Biochemist: The target is HypA, a hydrogenase maturation factor from the TACK group of archaea. Its sequence is: MHEWALAEGIVSTAVRVAEDEGLLKITEIVIDIGELQQVEHEILMFALEQLKTPTMKDARFVLKPIQGRFRCRVCGEEWAFIPETVDKEASEAIHFVPEMAHVYIKCSQCGSPDFDVTEGRGVWLESVKGLKRDE

The starting design is a 73-residue minibinder: QHYPPPFVLEPLGNGRFRLSVFVNGRLARTVEFTLPPGELYVERFRGHEARIRMLADGTVIMEDDGQRREFKQ

This is the structural model for those sequences.
Amino acid sequence: MHEWALAEGIVSTAVRVAEDEGLLKITEIVIDIGELQQVEHEILMFALEQLKTPTMKDARFVLKPIQGRFRCRVCGEEWAFIPETVDKEASEAIHFVPEMAHVYIKCSQCGSPDFDVTEGRGVWLESVKGLKRDE
Amino acid sequence: QHYPPPFVLEPLGNGRFRLSVFVNGRLARTVEFTLPPGELYVERFRGHEARIRMLADGTVIMEDDGQRREFKQ
Repeated sequence: MHEWALAEGIVSTAVRVAEDEGLLKITEIVIDIGELQQVEHEILMFALEQLKTPTMKDARFVLKPIQGRFRCRVCGEEWAFIPETVDKEASEAIHFVPEMAHVYIKCSQCGSPDFDVTEGRGVWLESVKGLKRDE
Repeated sequence: QHYPPPFVLEPLGNGRFRLSVFVNGRLARTVEFTLPPGELYVERFRGHEARIRMLADGTVIMEDDGQRREFKQ
């Protein structure tokens, strides 16, 4: 399952950070989830909770949505993905299949459909907080 | 040839901090967090890490890209 593999990678990375820094325990893990990333948050959270290691037994997982952002390849205009500004059918299509953004969205400055997604893709570990043993 | 670091730490008082991340001189991320003595906060951004911790005496240490900086609170 896609979410399970992501959770394994996140936990593995958090453990590596804890080992590298000599943490006695992890208290908080912040995970960035791109708004334009196809992932089920409830399934991801369930997998994270099941894969907790002893070091992170009491850790709080925080799923942080990262707003999608675009840059026009023609004119260089940058803008944010705002789901409320597209119709509900388009918004749901983009949520389910993020590549559909290129079908529904055009540069607000020049009208070109040729843009880059500069933010809002991916799932990654943003931060780890924990108790350090000593100096 | 001084080059601004990609991470800038600002104390906000009462154990609170603001960390700003810059890319090509432009603000890309801002986070605020608490950091009690004895805790370490690791922020990761596009293959870079900043490690921030507070010592028992209130000294704050930040390490990023092999650079170590100390701050008094």

How does it sit on the target?

Structural biologist: These structures and binding outcomes are all predictions, so experiments might show something different. The binder's fourth strand pairs with a target strand, with backbone hydrogen bonds from binder Leu40, Val42 and Arg44 to target Gly130, Val128 and Glu126, respectively. Binder Leu40 and Val42 also rest against a target helix, at Glu21 and Val17. From the neighbouring strands, binder Arg29 forms salt bridges with target Asp32 and Glu126, binder Arg51 with target Glu21, and binder Arg53 with target Glu135.

Biochemist: True or false: compared with the starting design, G38T changes binding very little.

Structural biologist: False; predicted binding improves. This binder loop position keeps its backbone hydrogen bond with target Lys132. The gains are next door: binder Pro37 adds a hydrogen bond to that lysine, and binder Glu39 now touches and hydrogen-bonds to target Thr27. Threonine is less flexible than glycine, so it may steady the loop. This variant becomes the baseline, the design that further replacements are made on and compared with.

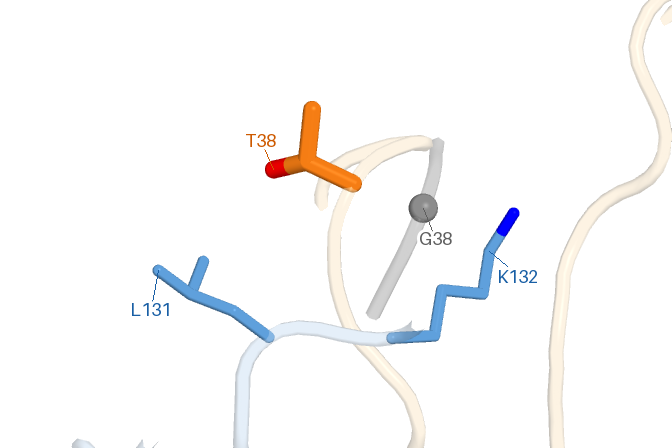
G38T near target Lys132 and Leu131, with the old side chain gray, the new one orange and target residues blue. In every panel, a dashed line is a polar contact in that particular model; the description keeps to bonds found in a majority of the models.

Biochemist: Would the R53F+M54Y variant outcompete the baseline for the target?

Structural biologist: No, it is predicted to lose badly. On the binder's fifth strand, Arg53 lies against target Lys132 and pairs with target Glu135, while binder Met54 only grazes the lysine. The variant cannot be placed reliably, so its contacts are unknown. Phenylalanine cannot form the salt bridge, but either replacement could be responsible.

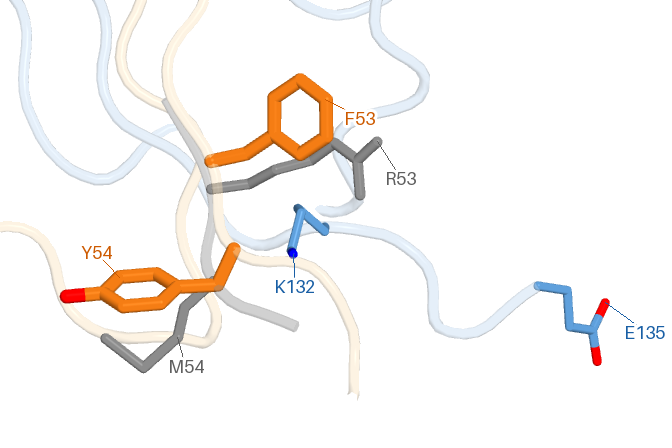
R53F+M54Y with target Lys132 and Glu135.

Biochemist: What does M54Y alone do to affinity?

Structural biologist: It reduces predicted affinity, though less than the pair does. Tyrosine, like methionine, only brushes target Lys132, so the contacts don't explain the loss. The comparison suggests that R53F adds harm of its own in the pair. Neither is kept.

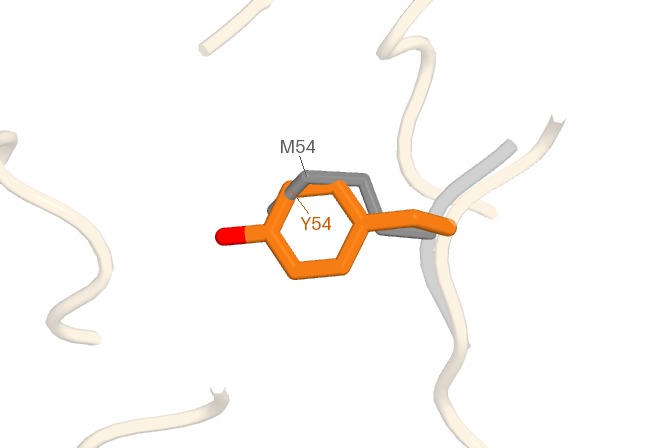
M54Y, with no target residue close enough to be drawn.

Biochemist: Can L55R be regarded as beneficial for engaging the target?

Structural biologist: No, it is predicted to be inconsequential. Binder Leu55, on the fifth strand, has only glancing contact with target Glu135. Arginine could in principle pair with that acid, but it stays just as peripheral and forms no salt bridge. The baseline keeps its leucine.

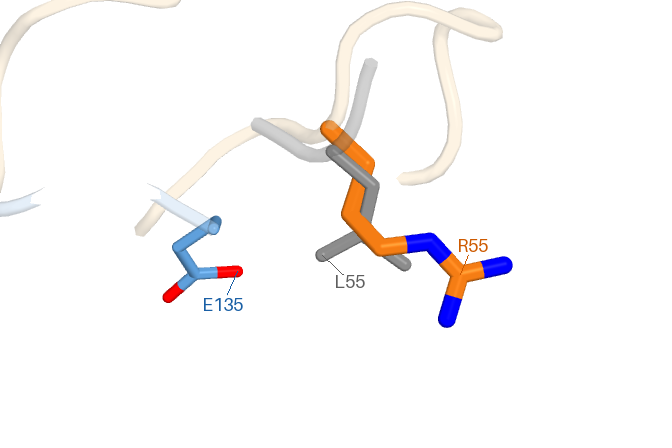
L55R with target Glu135.

Biochemist: Would S20F+E49A strengthen the binder's grip?

Structural biologist: Yes, it strengthens modelled binding. Binder position 20, on the second strand, has no lasting target contact as serine or phenylalanine. Binder Glu49, on the fifth, forms a salt bridge with target Arg16 but also sits near the negative charge of target Glu21; alanine has neither interaction. Relief of that repulsion may outweigh the lost bridge, or phenylalanine may help the binder's own fold, and the pair cannot tell us which. Both join G38T in the baseline.

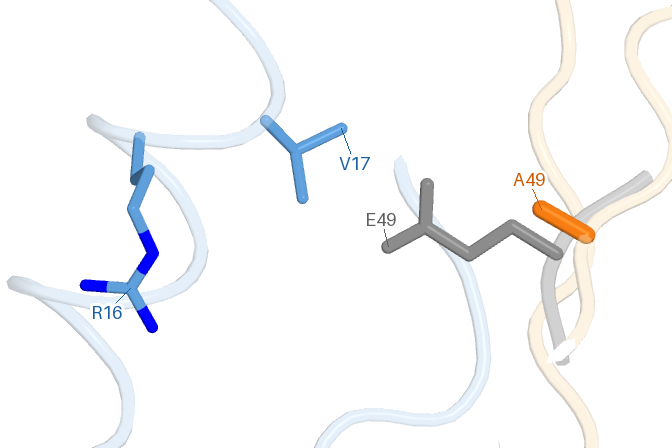
E49A with target Arg16 and Val17.

Biochemist: Does binding get worse or better with E39Y?

Structural biologist: Far worse, by prediction. Binder Glu39, at the start of the fourth strand, nestles against target Thr27, Lys129, Gly130 and Leu131, hydrogen-bonding to the threonine and forming a salt bridge with the lysine. With tyrosine, no dependable bound arrangement emerges. A bulky neutral ring probably suits this polar site poorly, and the glutamate stays.

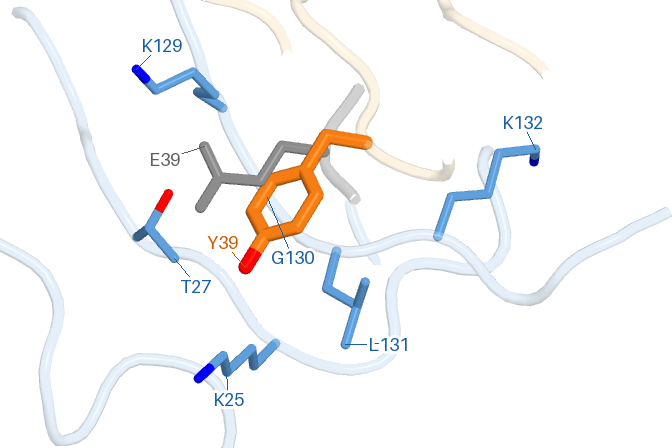
E39Y with target Lys25, Thr27 and Lys129 through Lys132.

Biochemist: True or false: compared with the baseline, R29A+E39N changes binding very little.

Structural biologist: False; predicted binding deteriorates sharply, and the binder's placement becomes uncertain. Binder Arg29, on the third strand, pairs with target Asp32 and leans on target Glu126, although it lies near the positive target Lys64. Alanine lacks that reach and charge, while asparagine at binder position 39 cannot form a salt bridge with target Lys129. Either loss could matter, and the baseline stands.

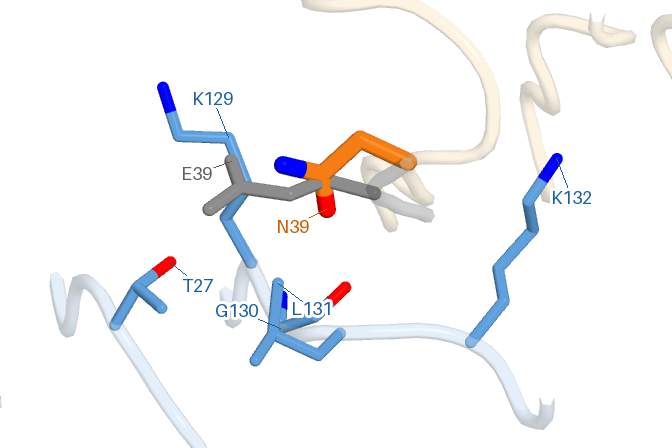
E39N, with the variant laid onto the earlier design's pose, beside target Thr27 and Lys129 through Lys132.

Biochemist: Would the E43Q variant outcompete the baseline?

Structural biologist: Plausibly not; the predictions have them evenly matched. Binder Glu43, on the fourth strand, lies against target Glu126 despite their like charges. Glutamine removes the repulsion but only skims target Glu126 and Ser127. Meanwhile binder Arg29 loses its contacts with target Asp32 and Glu126 and settles against target Ile66. The gains and losses may cancel, and the replacement is not carried forward.

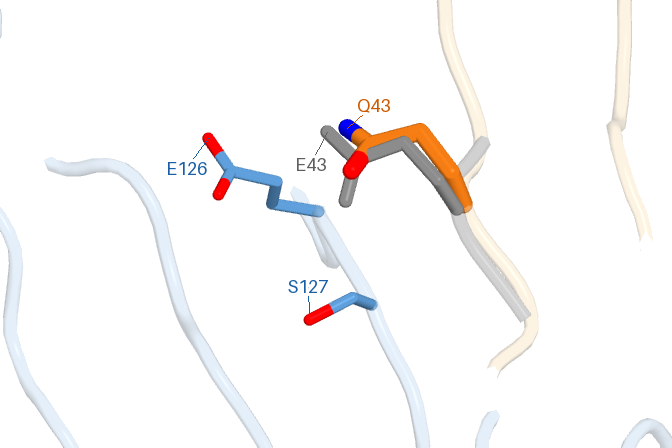
E43Q with target Glu126 and Ser127.

Biochemist: What does P4R do to affinity for the target?

Structural biologist: It leaves computed affinity about where it is. Binder Pro4 sits in a loop with no persistent target contact, and arginine finds none either. The added charge apparently has no partner, so the baseline is unchanged.

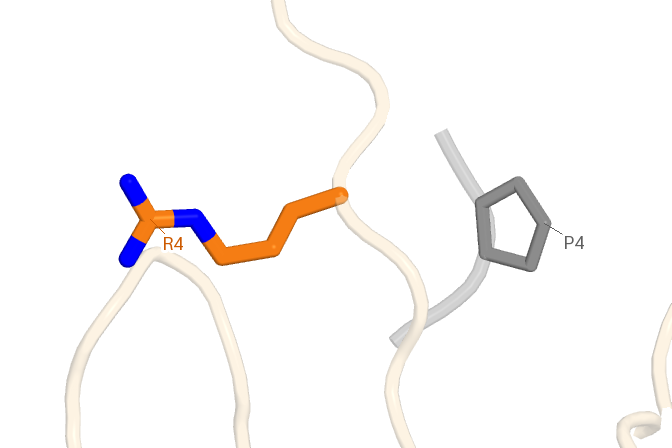
P4R, with the old binder laid onto the new pose and no target residue near enough to draw.

Biochemist: Can L40E+R44F be counted as beneficial?

Structural biologist: No, it is predicted to be severely detrimental and is set aside. Both binder positions belong to the paired strand. Leu40 fits against target Glu21, Leu23 and Lys132, while binder Arg44 rests on target Leu125 and hydrogen-bonds to its backbone. The variant yields no trustworthy complex. Glutamate would bring negative charge beside target Glu21, and phenylalanine has no side-chain hydrogen-bond donor, but their effects cannot be separated here.

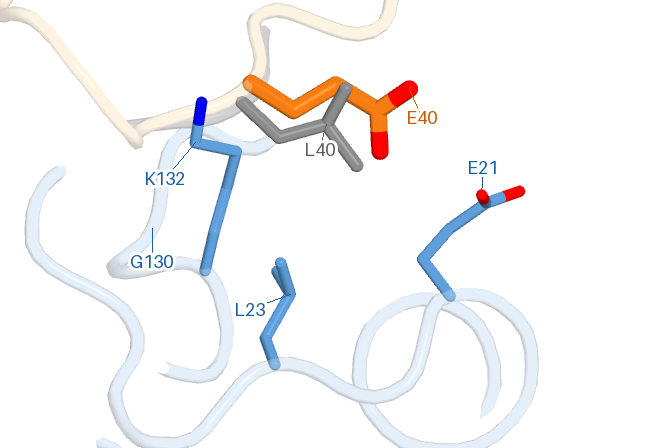
L40E, with the variant overlaid on the earlier design's pose, among target Glu21, Leu23, Gly130 and Lys132.

Biochemist: Would V42Y+R51K tighten the binder's hold?

Structural biologist: No, the modelled hold weakens greatly, with no well-defined binding position. In the baseline, binder Val42 sits against Val17 of the target helix, and binder Arg51 lies along target Glu21 in a salt bridge. Tyrosine may be too large for the valine's space; lysine keeps the charge but lacks arginine's reach and flat, hydrogen-bonding tip. Either could contribute, and neither is adopted.

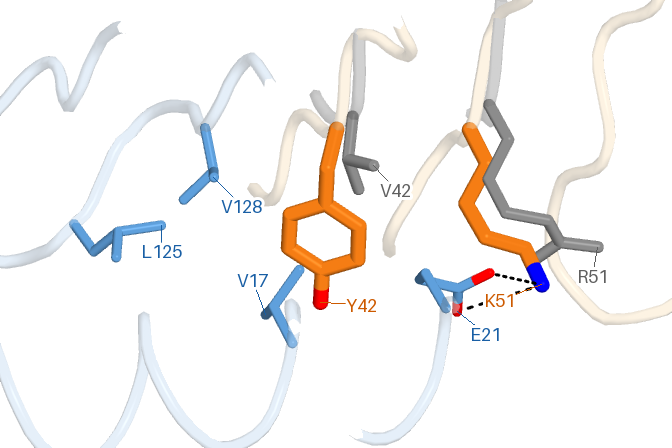
V42Y+R51K with target Val17, Glu21, Leu125 and Val128.

Biochemist: Is binding worse or better with E39A+R51F?

Structural biologist: It is expected to be much worse. The pair removes the charges with which binder Glu39 engages target Lys129 and binder Arg51 engages target Glu21. The new contacts cannot be read with confidence, but nonpolar side chains could preserve neither salt bridge. How the loss divides between them is unknown, and the baseline holds.

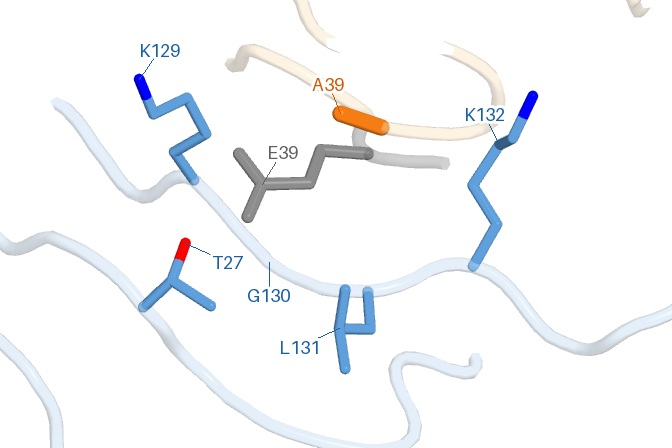
E39A, with the variant superimposed on the earlier design's pose, near target Thr27 and Lys129 through Lys132.

Biochemist: True or false: L55K changes binding very little relative to the baseline.

Structural biologist: True, as predicted here. Binder Leu55 makes no sustained target contact in the current baseline, and nor does lysine. As with arginine earlier, a positive charge at this position seems too remote to help. Leucine stays.

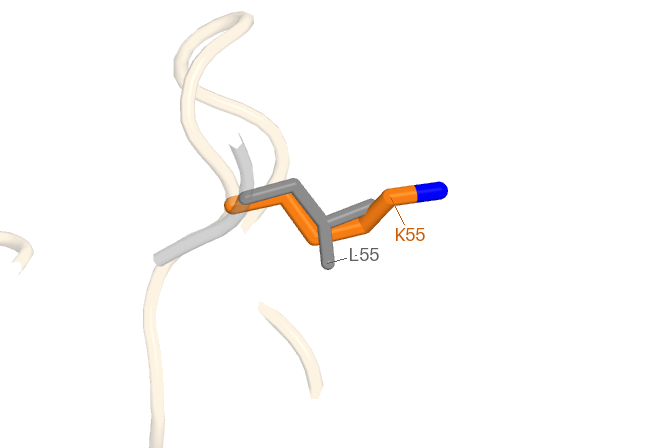
L55K, with no target residue within drawing distance.

Biochemist: Would R29T+E39H outcompete the baseline for HypA?

Structural biologist: No, it is predicted to lose by a wide margin, and it has no reliable docked position. Threonine cannot reproduce the salt bridge from binder Arg29 to target Asp32, and histidine offers target Lys129 no negative charge. Every variant lacking binder Glu39 fares very poorly, so this one doesn't establish how much binder Arg29 matters. Both original residues remain.

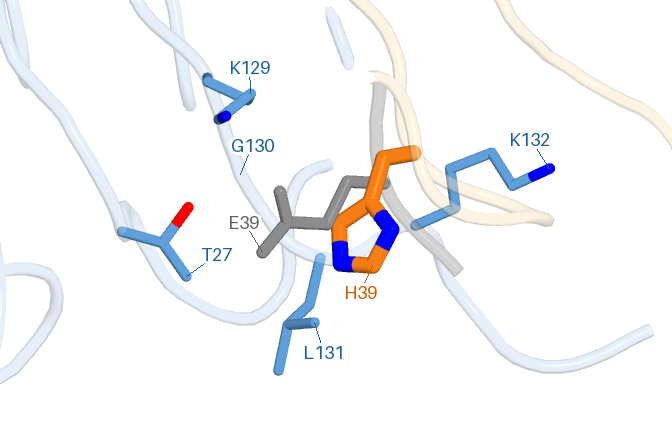
E39H, with the variant laid onto the earlier design's pose, alongside target Thr27 and Lys129 through Lys132.

Biochemist: What does R51M do to affinity?

Structural biologist: It greatly reduces predicted affinity, leaving the bound arrangement unresolved. Methionine is long and flexible, so it might mimic the way binder Arg51 lies along target Glu21, but it cannot form the salt bridge. This single replacement isolates the position and suggests that a long side chain without the charged tip is not enough. Arginine is retained.

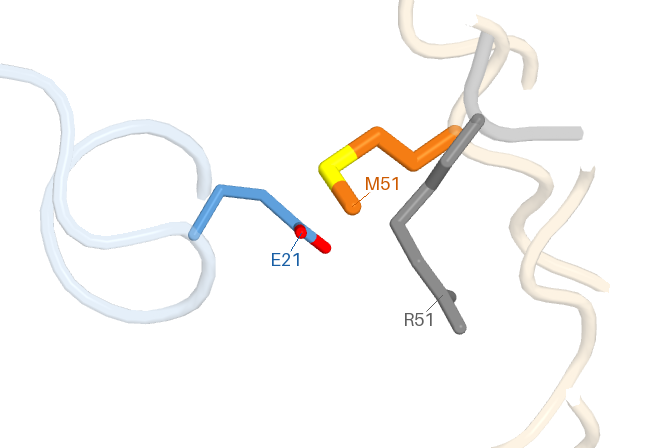
R51M, with the variant overlaid on the earlier design's pose, beside target Glu21.

Biochemist: Can P5I be regarded as helpful for engaging the target?

Structural biologist: No, its computed effect is negligible. Neither proline nor isoleucine at this binder loop position holds a contact with the target. Elsewhere, binder Thr34 gains a hydrogen bond to target Lys129, but with no evident benefit, so the replacement is left out.

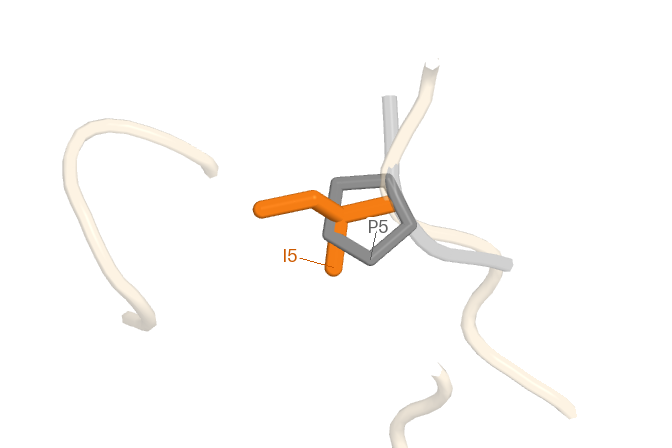
P5I, with no target residue close enough to appear.

Biochemist: Would L40V strengthen the grip on the target?

Structural biologist: No, it weakens the predicted grip. Valine preserves the backbone hydrogen bond with target Gly130 and still touches target Leu23 and Lys132, but it no longer reaches target Glu21. Leucine's extra length seems necessary to span the gap to the helix, so the baseline keeps it.

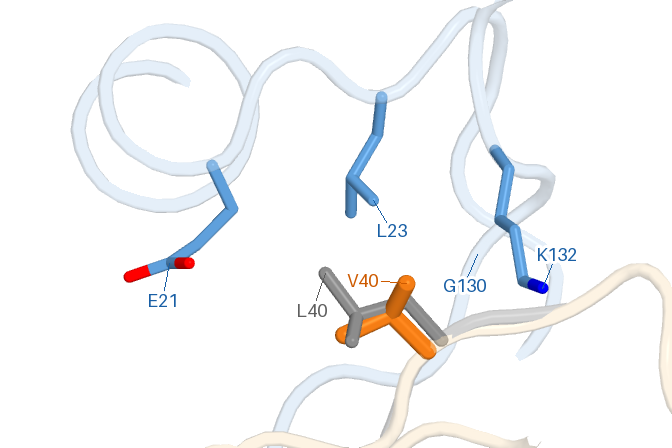
L40V with target Glu21, Leu23, Gly130 and Lys132.

Biochemist: Does binding get worse or better with L40D?

Structural biologist: Far worse, according to the prediction, which finds no convincing placement. Aspartate is short and charged, so it would probably give up leucine's nonpolar contact with target Leu23 while repelling target Glu21. That fits both the milder loss with valine and the large loss with the pair containing L40E. The replacement is dropped.

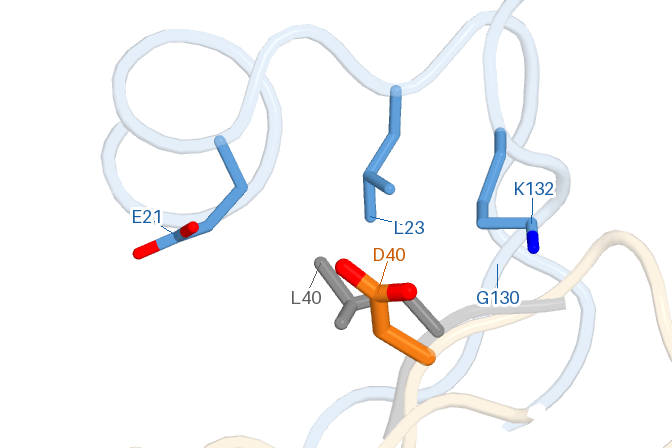
L40D, with the variant superimposed on the earlier design's pose, among target Glu21, Leu23, Gly130 and Lys132.

Biochemist: Which design comes out best overall?

Structural biologist: The one carrying G38T+S20F+E49A. It is predicted to bind far better than the starting design, with a confidently modelled interface. Its sequence is: QHYPPPFVLEPLGNGRFRLFVFVNGRLARTVEFTLPPTELYVERFRGHAARIRMLADGTVIMEDDGQRREFKQ

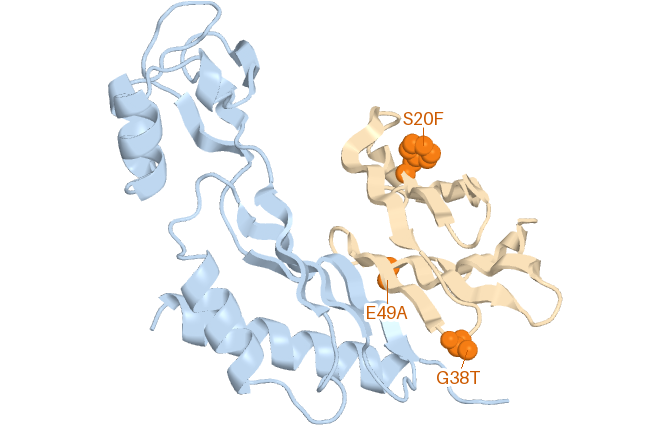
The whole final complex, with the target pale blue, the binder pale orange and the side chains that differ from the start as orange spheres.

Biochemist: So what does this target want from a binder?

Structural biologist: The predictions favor a binder strand paired with the target's Glu126 to Gly130 stretch, with threonine preferred over glycine at binder position 38 just before it. The clearest side-chain preferences on the binder are glutamate at 39 for target Thr27 and Lys129, leucine at 40 to reach target Leu23 and Glu21, and arginine at 51 to pair with target Glu21.

They also favor keeping the binder's compact Val42 and its Arg29, Arg44 and Arg53, and taking Phe20 with Ala49, though that evidence comes from paired replacements. The changes tried at binder positions 4, 5, 43 and 55 offer little. What they suggest avoiding on the binder is a shorter or acidic residue at 40, tyrosine at 54, and loss of the charge at 39 or 51.